# Recognizing the strands and tail of ThiS with a nanobody

This site on ThiS, a thiazole biosynthesis protein from Brevibacillus, poses a problem of mixed chemistry. Its strands place nonpolar side chains beside acidic ones, and its C-terminal tail carries an aromatic ring ahead of a run of glycines. A binder must cover the nonpolar surface without stranding polar groups away from water.

Target sequence: MIVQLNGKKVELAEEITTVRALLASYSLQEKIVVVERNGEIIDRSAYEQTPIADGDRIEIVHFVGGG

Starting nanobody: QVQLQESGGGLVQPGGSLRLSCAASGFTFSDKNMYWVRQAPEKGLEWVSTIKKDGNTTYYKDSVKGRFTVSRDNAKNTLYLQMNSLKPEDAAQYYCATTSDESPFEAYRGQGTQVTVSS

All structures and effects on binding here are computed, not measured, and may be mistaken. Residues are numbered sequentially along each chain, not by an antibody scheme. Each step mutates the parent, the best binder so far, and is judged against it.

## Step 1

Phe105Tyr with Ala107Tyr, both in CDR3, is predicted to bind far worse. In the parent, both backbones hydrogen-bond to that of target His62. Phe105 lies against target Leu5, Asn6, Tyr26 and Ile60, and Ala107 against target Phe63. The mutant cannot be placed reliably, so crowding is only a possible explanation.

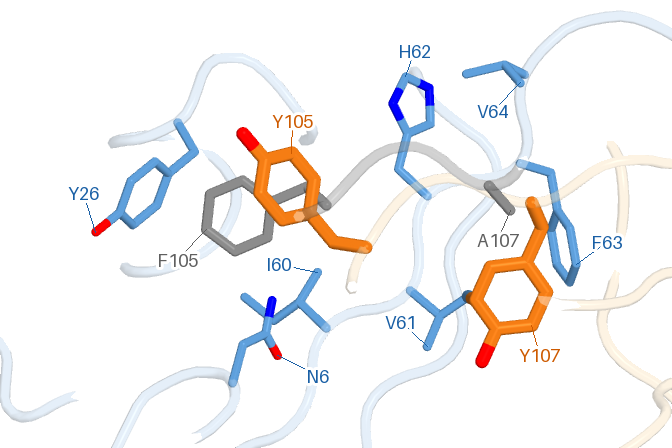
Phe105Tyr and Ala107Tyr near target Tyr26, His62 and Phe63, with old side chains gray, new ones orange and target residues blue. Dashes in these pictures mark polar contacts in a single prediction; the text goes by what most predictions agree on, which may be fewer bonds.

## Step 2

Glu106Lys in CDR3 is predicted to be neutral and is not kept. Either side chain rests on target Val64, although binder Phe105 loses contact with target Ile60. Tolerance of a charge reversal suggests that the aliphatic stem matters more than its tip.

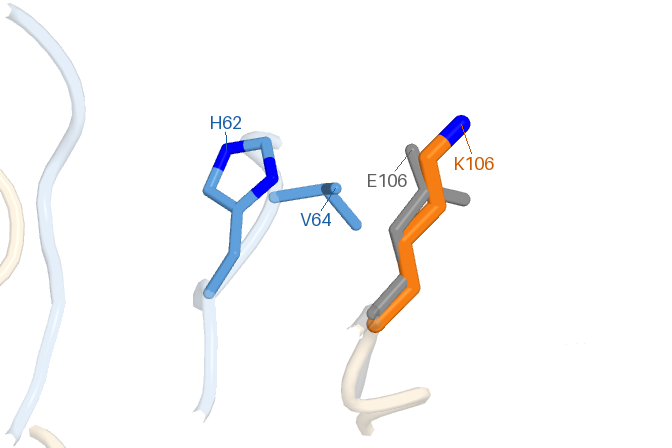
Glu106Lys beside target His62 and Val64.

## Step 3

Ala107Trp is expected to reduce affinity sharply. Alanine fits against target Phe63 while pairing with the target backbone, whereas tryptophan yields no credible complex. An indole probably cannot fit where the chains approach so closely.

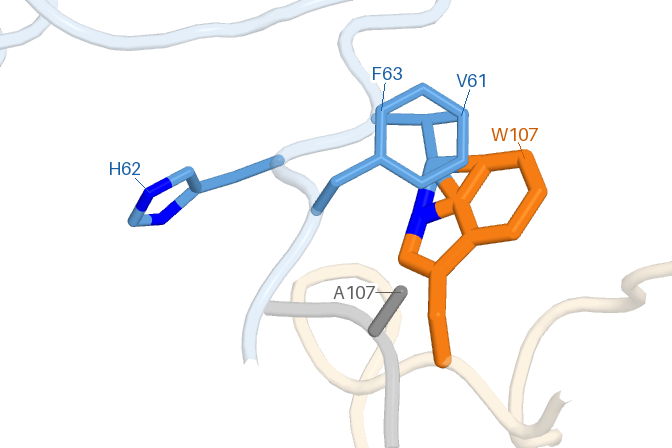
Ala107Trp beside target Val61, His62 and Phe63.

## Step 4

Thr99Arg with Glu106Ser, both in CDR3, is a predicted loss. Arginine keeps threonine's contact with target Val61 and adds hydrogen bonds to target Asn6 and a salt bridge to target Glu59. Serine, however, scarcely reaches target Val64, and binder Tyr59 lets go of target Glu36. The new polar bonds apparently do not compensate.

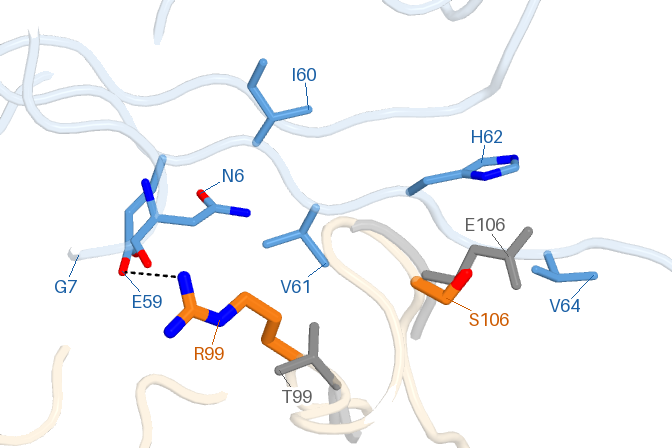
Thr99Arg and Glu106Ser among target Asn6, Glu59, Val61 and Val64.

## Step 5

Glu106Ser alone is also expected to hurt. Packing against target Val64 largely disappears, and binder framework residue Trp47 loses target Phe63. Serine seems too short here, which could account for the previous result.

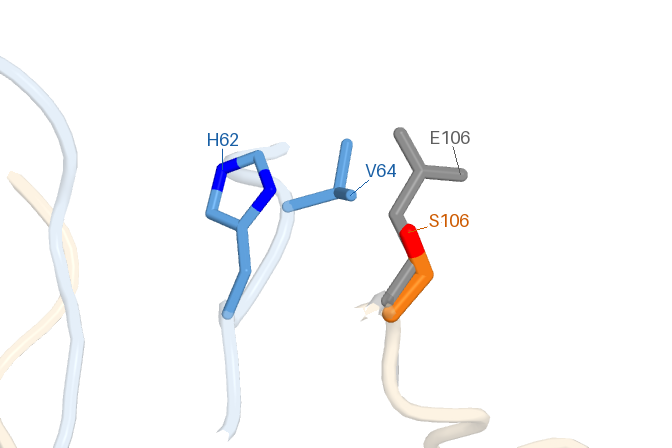
Glu106Ser beside target His62 and Val64.

## Step 6

Tyr59Thr with Thr99Glu is predicted to bind worse. In CDR2, Tyr59 covers target Ile41 and hydrogen-bonds to target Glu36 and the Gly39 backbone; threonine only grazes them. Glu99 gives up target Val61 and finds no stable partner. Either loss could be responsible.

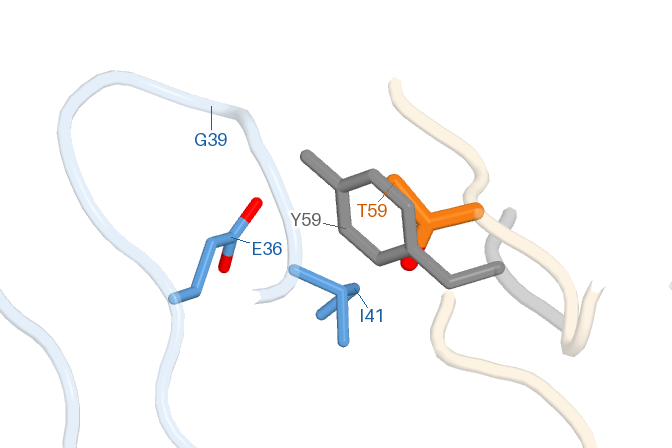
Tyr59Thr facing target Glu36, Gly39 and Ile41.

## Step 7

Tyr59Ala with Pro104Leu is predicted to be deleterious. Alanine loses tyrosine's hydrogen bonds and hardly meets target Ile41, while Leu104 in CDR3 preserves the backbone bond to target Asn6. This points toward the missing tyrosine, though neither mutation is isolated.

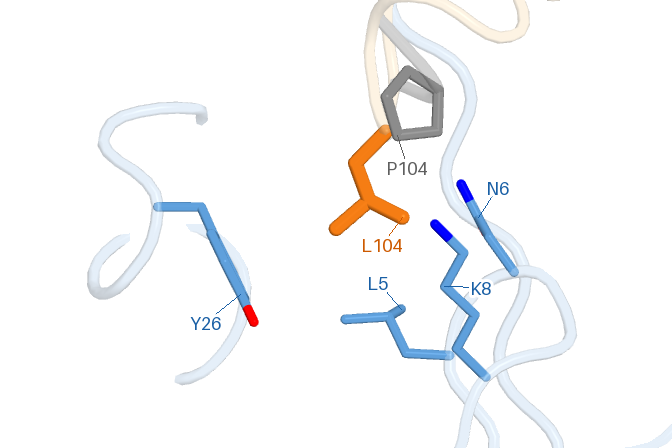
Pro104Leu near target Leu5, Asn6, Lys8 and Tyr26.

## Step 8

Thr99Arg with Pro104Glu is expected to enhance affinity, and the double mutant becomes the parent. Arginine extends the packing from target Val61 to Asn6, and Glu104 retains the backbone bond to that asparagine. Binder Tyr35 gains target Val34, while binder Phe105 trades target Asn6 for Leu28. Broader packing may explain the result, but the credit belongs to the pair.

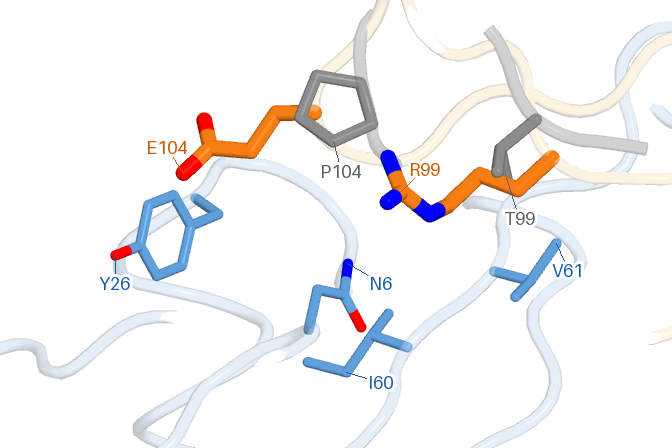
Thr99Arg and Pro104Glu near target Asn6, Tyr26 and Val61.

## Step 9

Phe105Asp with Ala107Asn brings a large predicted loss. No dependable bound arrangement emerges. Both mutations put polar groups where the parent meets nonpolar surface, including target Leu28, Ile60 and Phe63, and stripping water from them is probably costly.

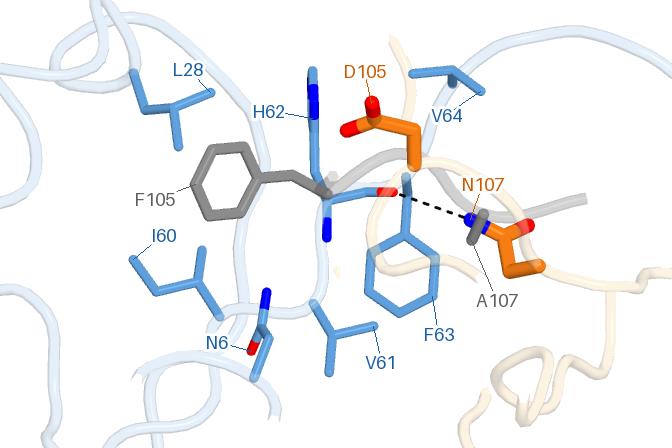
Phe105Asp and Ala107Asn near target Leu28, Ile60 and Phe63.

## Step 10

Phe105His with Glu106Ser is predicted to bind much worse. Histidine keeps the backbone bond to target His62 and touches target Tyr26 and Leu28, but loses Leu5 and Ile60. Serine again surrenders target Val64. The smaller, more polar ring appears to cover the patch poorly.

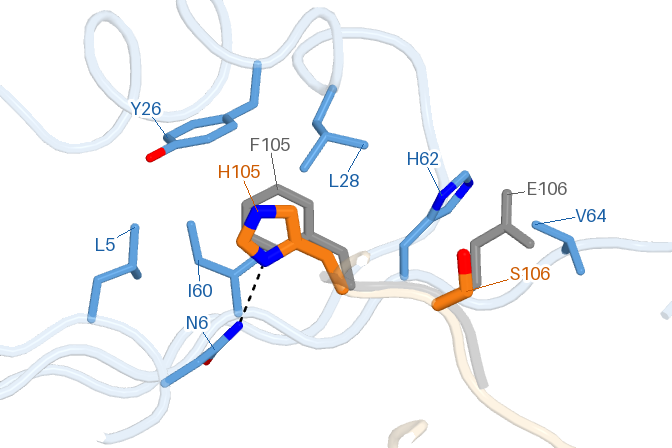
Phe105His and Glu106Ser among target Tyr26, Leu28, His62 and Val64.

## Step 11

Tyr59Leu with Phe105Arg is expected to reduce affinity. Leucine still covers target Ile41 but cannot make tyrosine's hydrogen bonds, and arginine retains only the backbone link to target His62. A new salt bridge from binder Arg99 to target Glu59 seems insufficient to offset these losses.

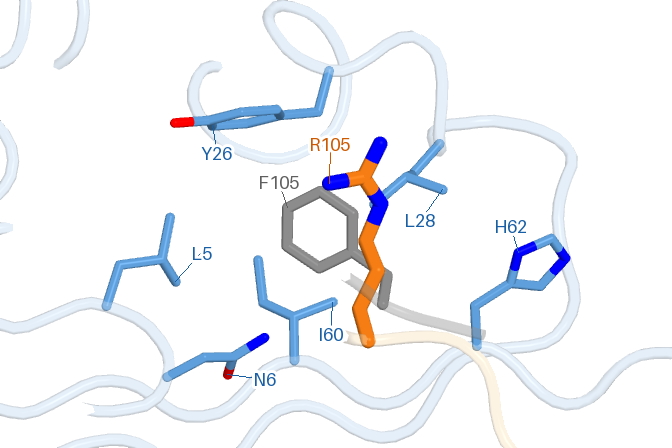
Phe105Arg near target Leu5, Tyr26, Ile60 and His62.

## Step 12

Tyr35Asn with Arg99Tyr is predicted to be strongly deleterious. The parent's Tyr35, in CDR1, spans target Val34, Val61 and Phe63, and Arg99 meets target Asn6 and Val61. With no trustworthy model of the mutant complex, removing one ring and adding the other remain equally suspect.

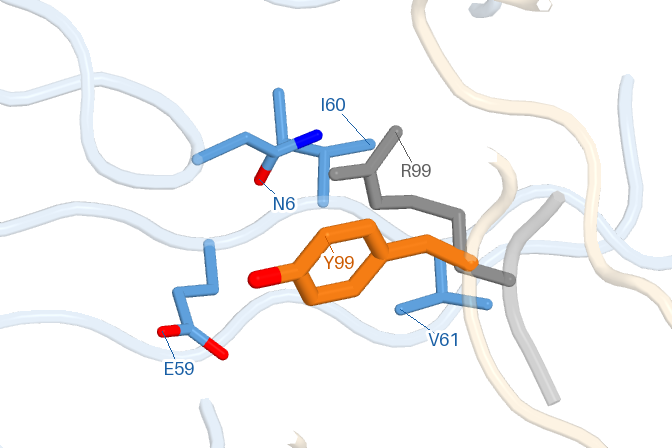
Arg99Tyr near target Asn6, Glu59 and Val61.

## Step 13

Ser103Asn with Glu104Pro, in CDR3, is expected to hurt considerably. Position 103 has no persistent target contact before or after, and position 104 keeps its backbone bond to target Asn6. The contacts leave this result unexplained.

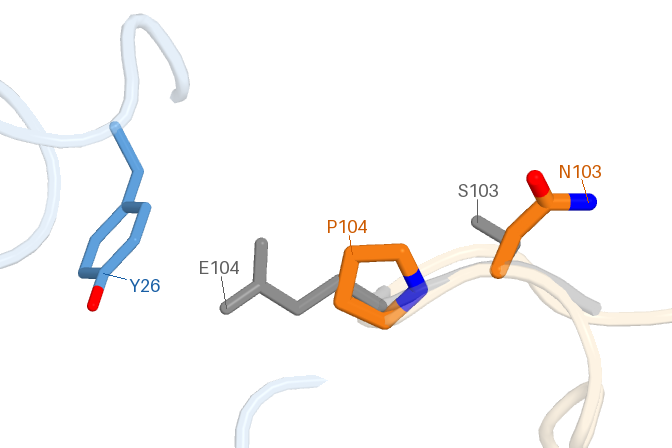
Ser103Asn and Glu104Pro near target Tyr26.

## Step 14

For Phe105Ile with Ala107Gly, the predicted loss is large. The complex cannot be modelled with confidence. Plausibly, branched isoleucine cannot match the flat ring against target Tyr26 and its neighbours, while glycine loosens the backbone and removes the methyl that meets target Phe63.

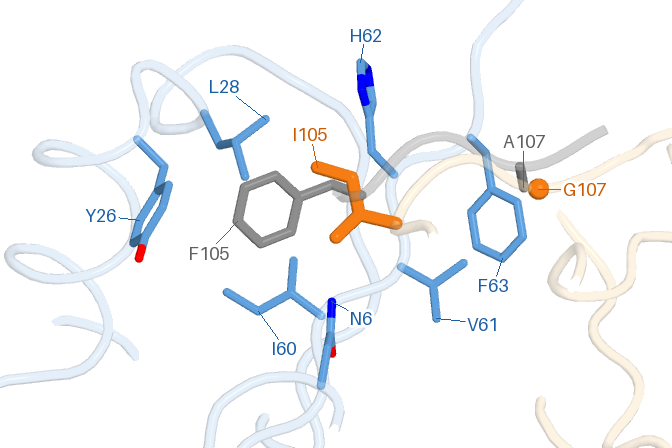
Phe105Ile and Ala107Gly near target Tyr26, Ile60 and Phe63.

## Step 15

Lys52Met with Glu106Leu is predicted to bind far worse. In CDR2, methionine reduces a salt bridge with target Glu36 to simple packing, and binder Tyr59 loses its hydrogen bond to the same carboxylate. Leucine contacts target His62 instead of Val64. Covering an acid while removing its partners is a likely penalty.

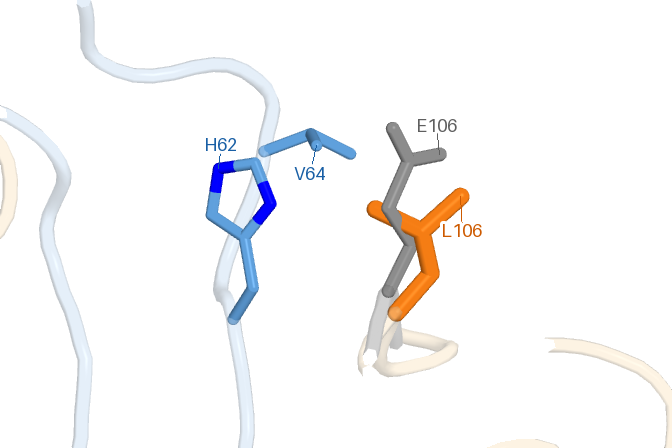
Glu106Leu beside target His62 and Val64.

## Step 16

Arg99Glu is expected to reduce affinity. Packing against target Asn6 and Val61 disappears, and glutamate makes no lasting contact. Its shorter reach and possible repulsion by target Glu59 would also fit step 6.

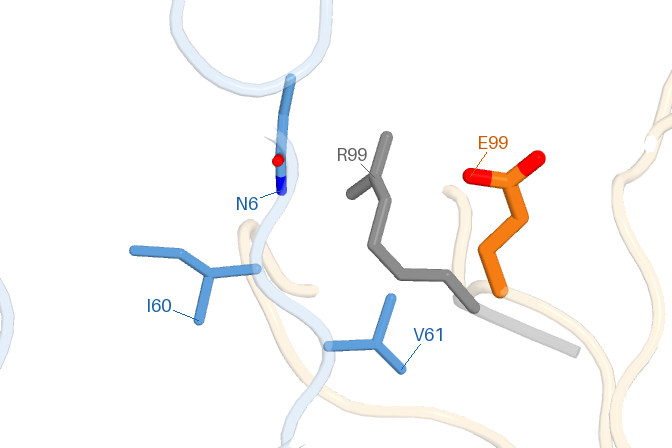
Arg99Glu near target Asn6, Ile60 and Val61.

## Step 17

Phe105Tyr with Glu106His is predicted to be highly deleterious. Tyrosine keeps target Leu28 and Ile60 but loses Leu5 and Tyr26, while histidine touches target His62 and Val64. Binder Tyr59 also releases target Glu36. The added hydroxyl may displace the ring, although histidine could contribute.

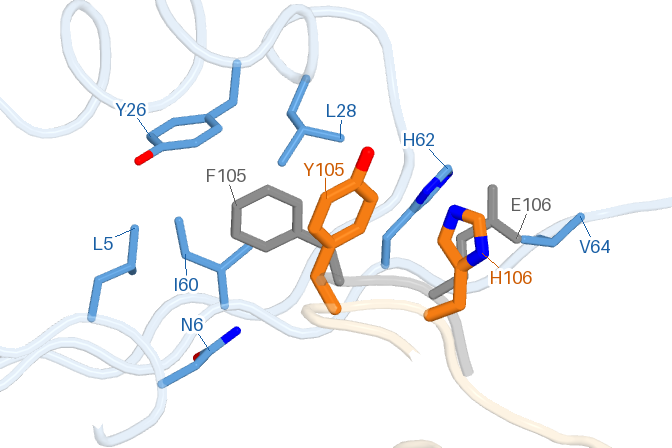
Phe105Tyr and Glu106His among target Leu5, Tyr26, His62 and Val64.

## Step 18

Glu104Ser with Glu106Lys is a predicted gain, and both mutations pass into the parent. Serine drops the bond to target Asn6, and lysine stays on target Val64. That valine gains a backbone hydrogen bond with binder Ala107 and packing from binder Tyr108, suggesting closer pairing with the tail. Since Glu106Lys alone is predicted neutral in step 2, the benefit may depend on serine or on context.

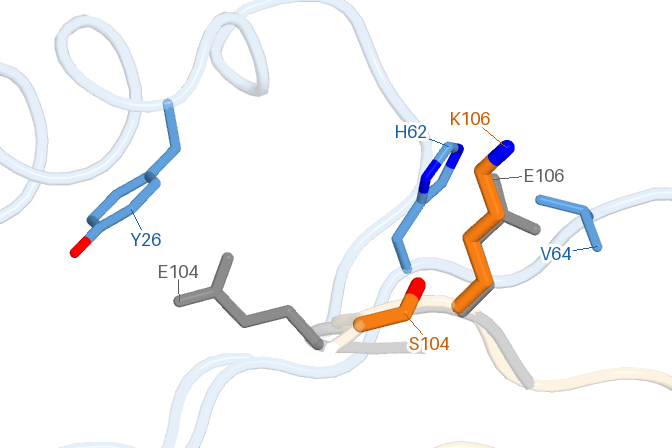
Glu104Ser and Glu106Lys near target Tyr26, His62 and Val64.

## Step 19

Ala97Tyr, at the base of CDR3, is expected to help and is kept. Tyrosine maintains alanine's contact with target Phe63 and adds a hydrogen bond to the backbone of target Val64; binder Leu45 also gains target Ile32. A ring with a polar tip seems well matched to a tail offering both nonpolar surface and free backbone groups.

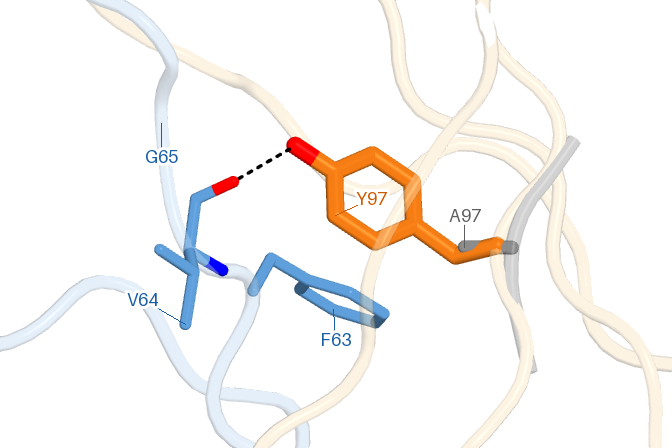
Ala97Tyr beside target Phe63, Val64 and Gly65.

## What the target wants

The best design comes from step 19. It carries Ala97Tyr, Thr99Arg, Pro104Ser and Glu106Lys, and is predicted to bind far better than the start, with a confidently modelled interface.

Final sequence: QVQLQESGGGLVQPGGSLRLSCAASGFTFSDKNMYWVRQAPEKGLEWVSTIKKDGNTTYYKDSVKGRFTVSRDNAKNTLYLQMNSLKPEDAAQYYCYTRSDESSFKAYRGQGTQVTVSS

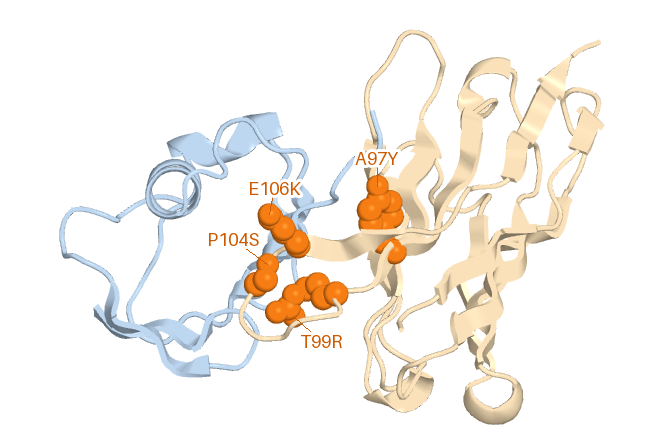
The final complex, with the target pale blue, the binder pale orange and side chains that differ from the start as orange spheres.

The predictions favor a CDR3 whose backbone, at positions 105 and 107, pairs with target His62 and Val64. They prefer phenylalanine at 105 for the patch around target Tyr26, alanine at 107, and a long stem such as lysine's at 106. Arginine at 99 spans target Asn6 and Val61. Tyrosine at 97 bonds to the tail and joins binder Tyr35, Val37, Leu45 and Trp47 around target Phe63. On the acidic flank, binder Lys52 pairs with target Glu36 and Glu59, supported by binder Tyr59 at the former.

Single mutations argue against tryptophan at 107, serine at 106 and glutamate at 99. Replacing binder Tyr35, Lys52, Tyr59 or Phe105 also looks unfavorable, although that evidence comes only from paired mutations. Overall, the models favor extending contact along the tail while preserving the aromatic packing and the polar partners of the target's acids.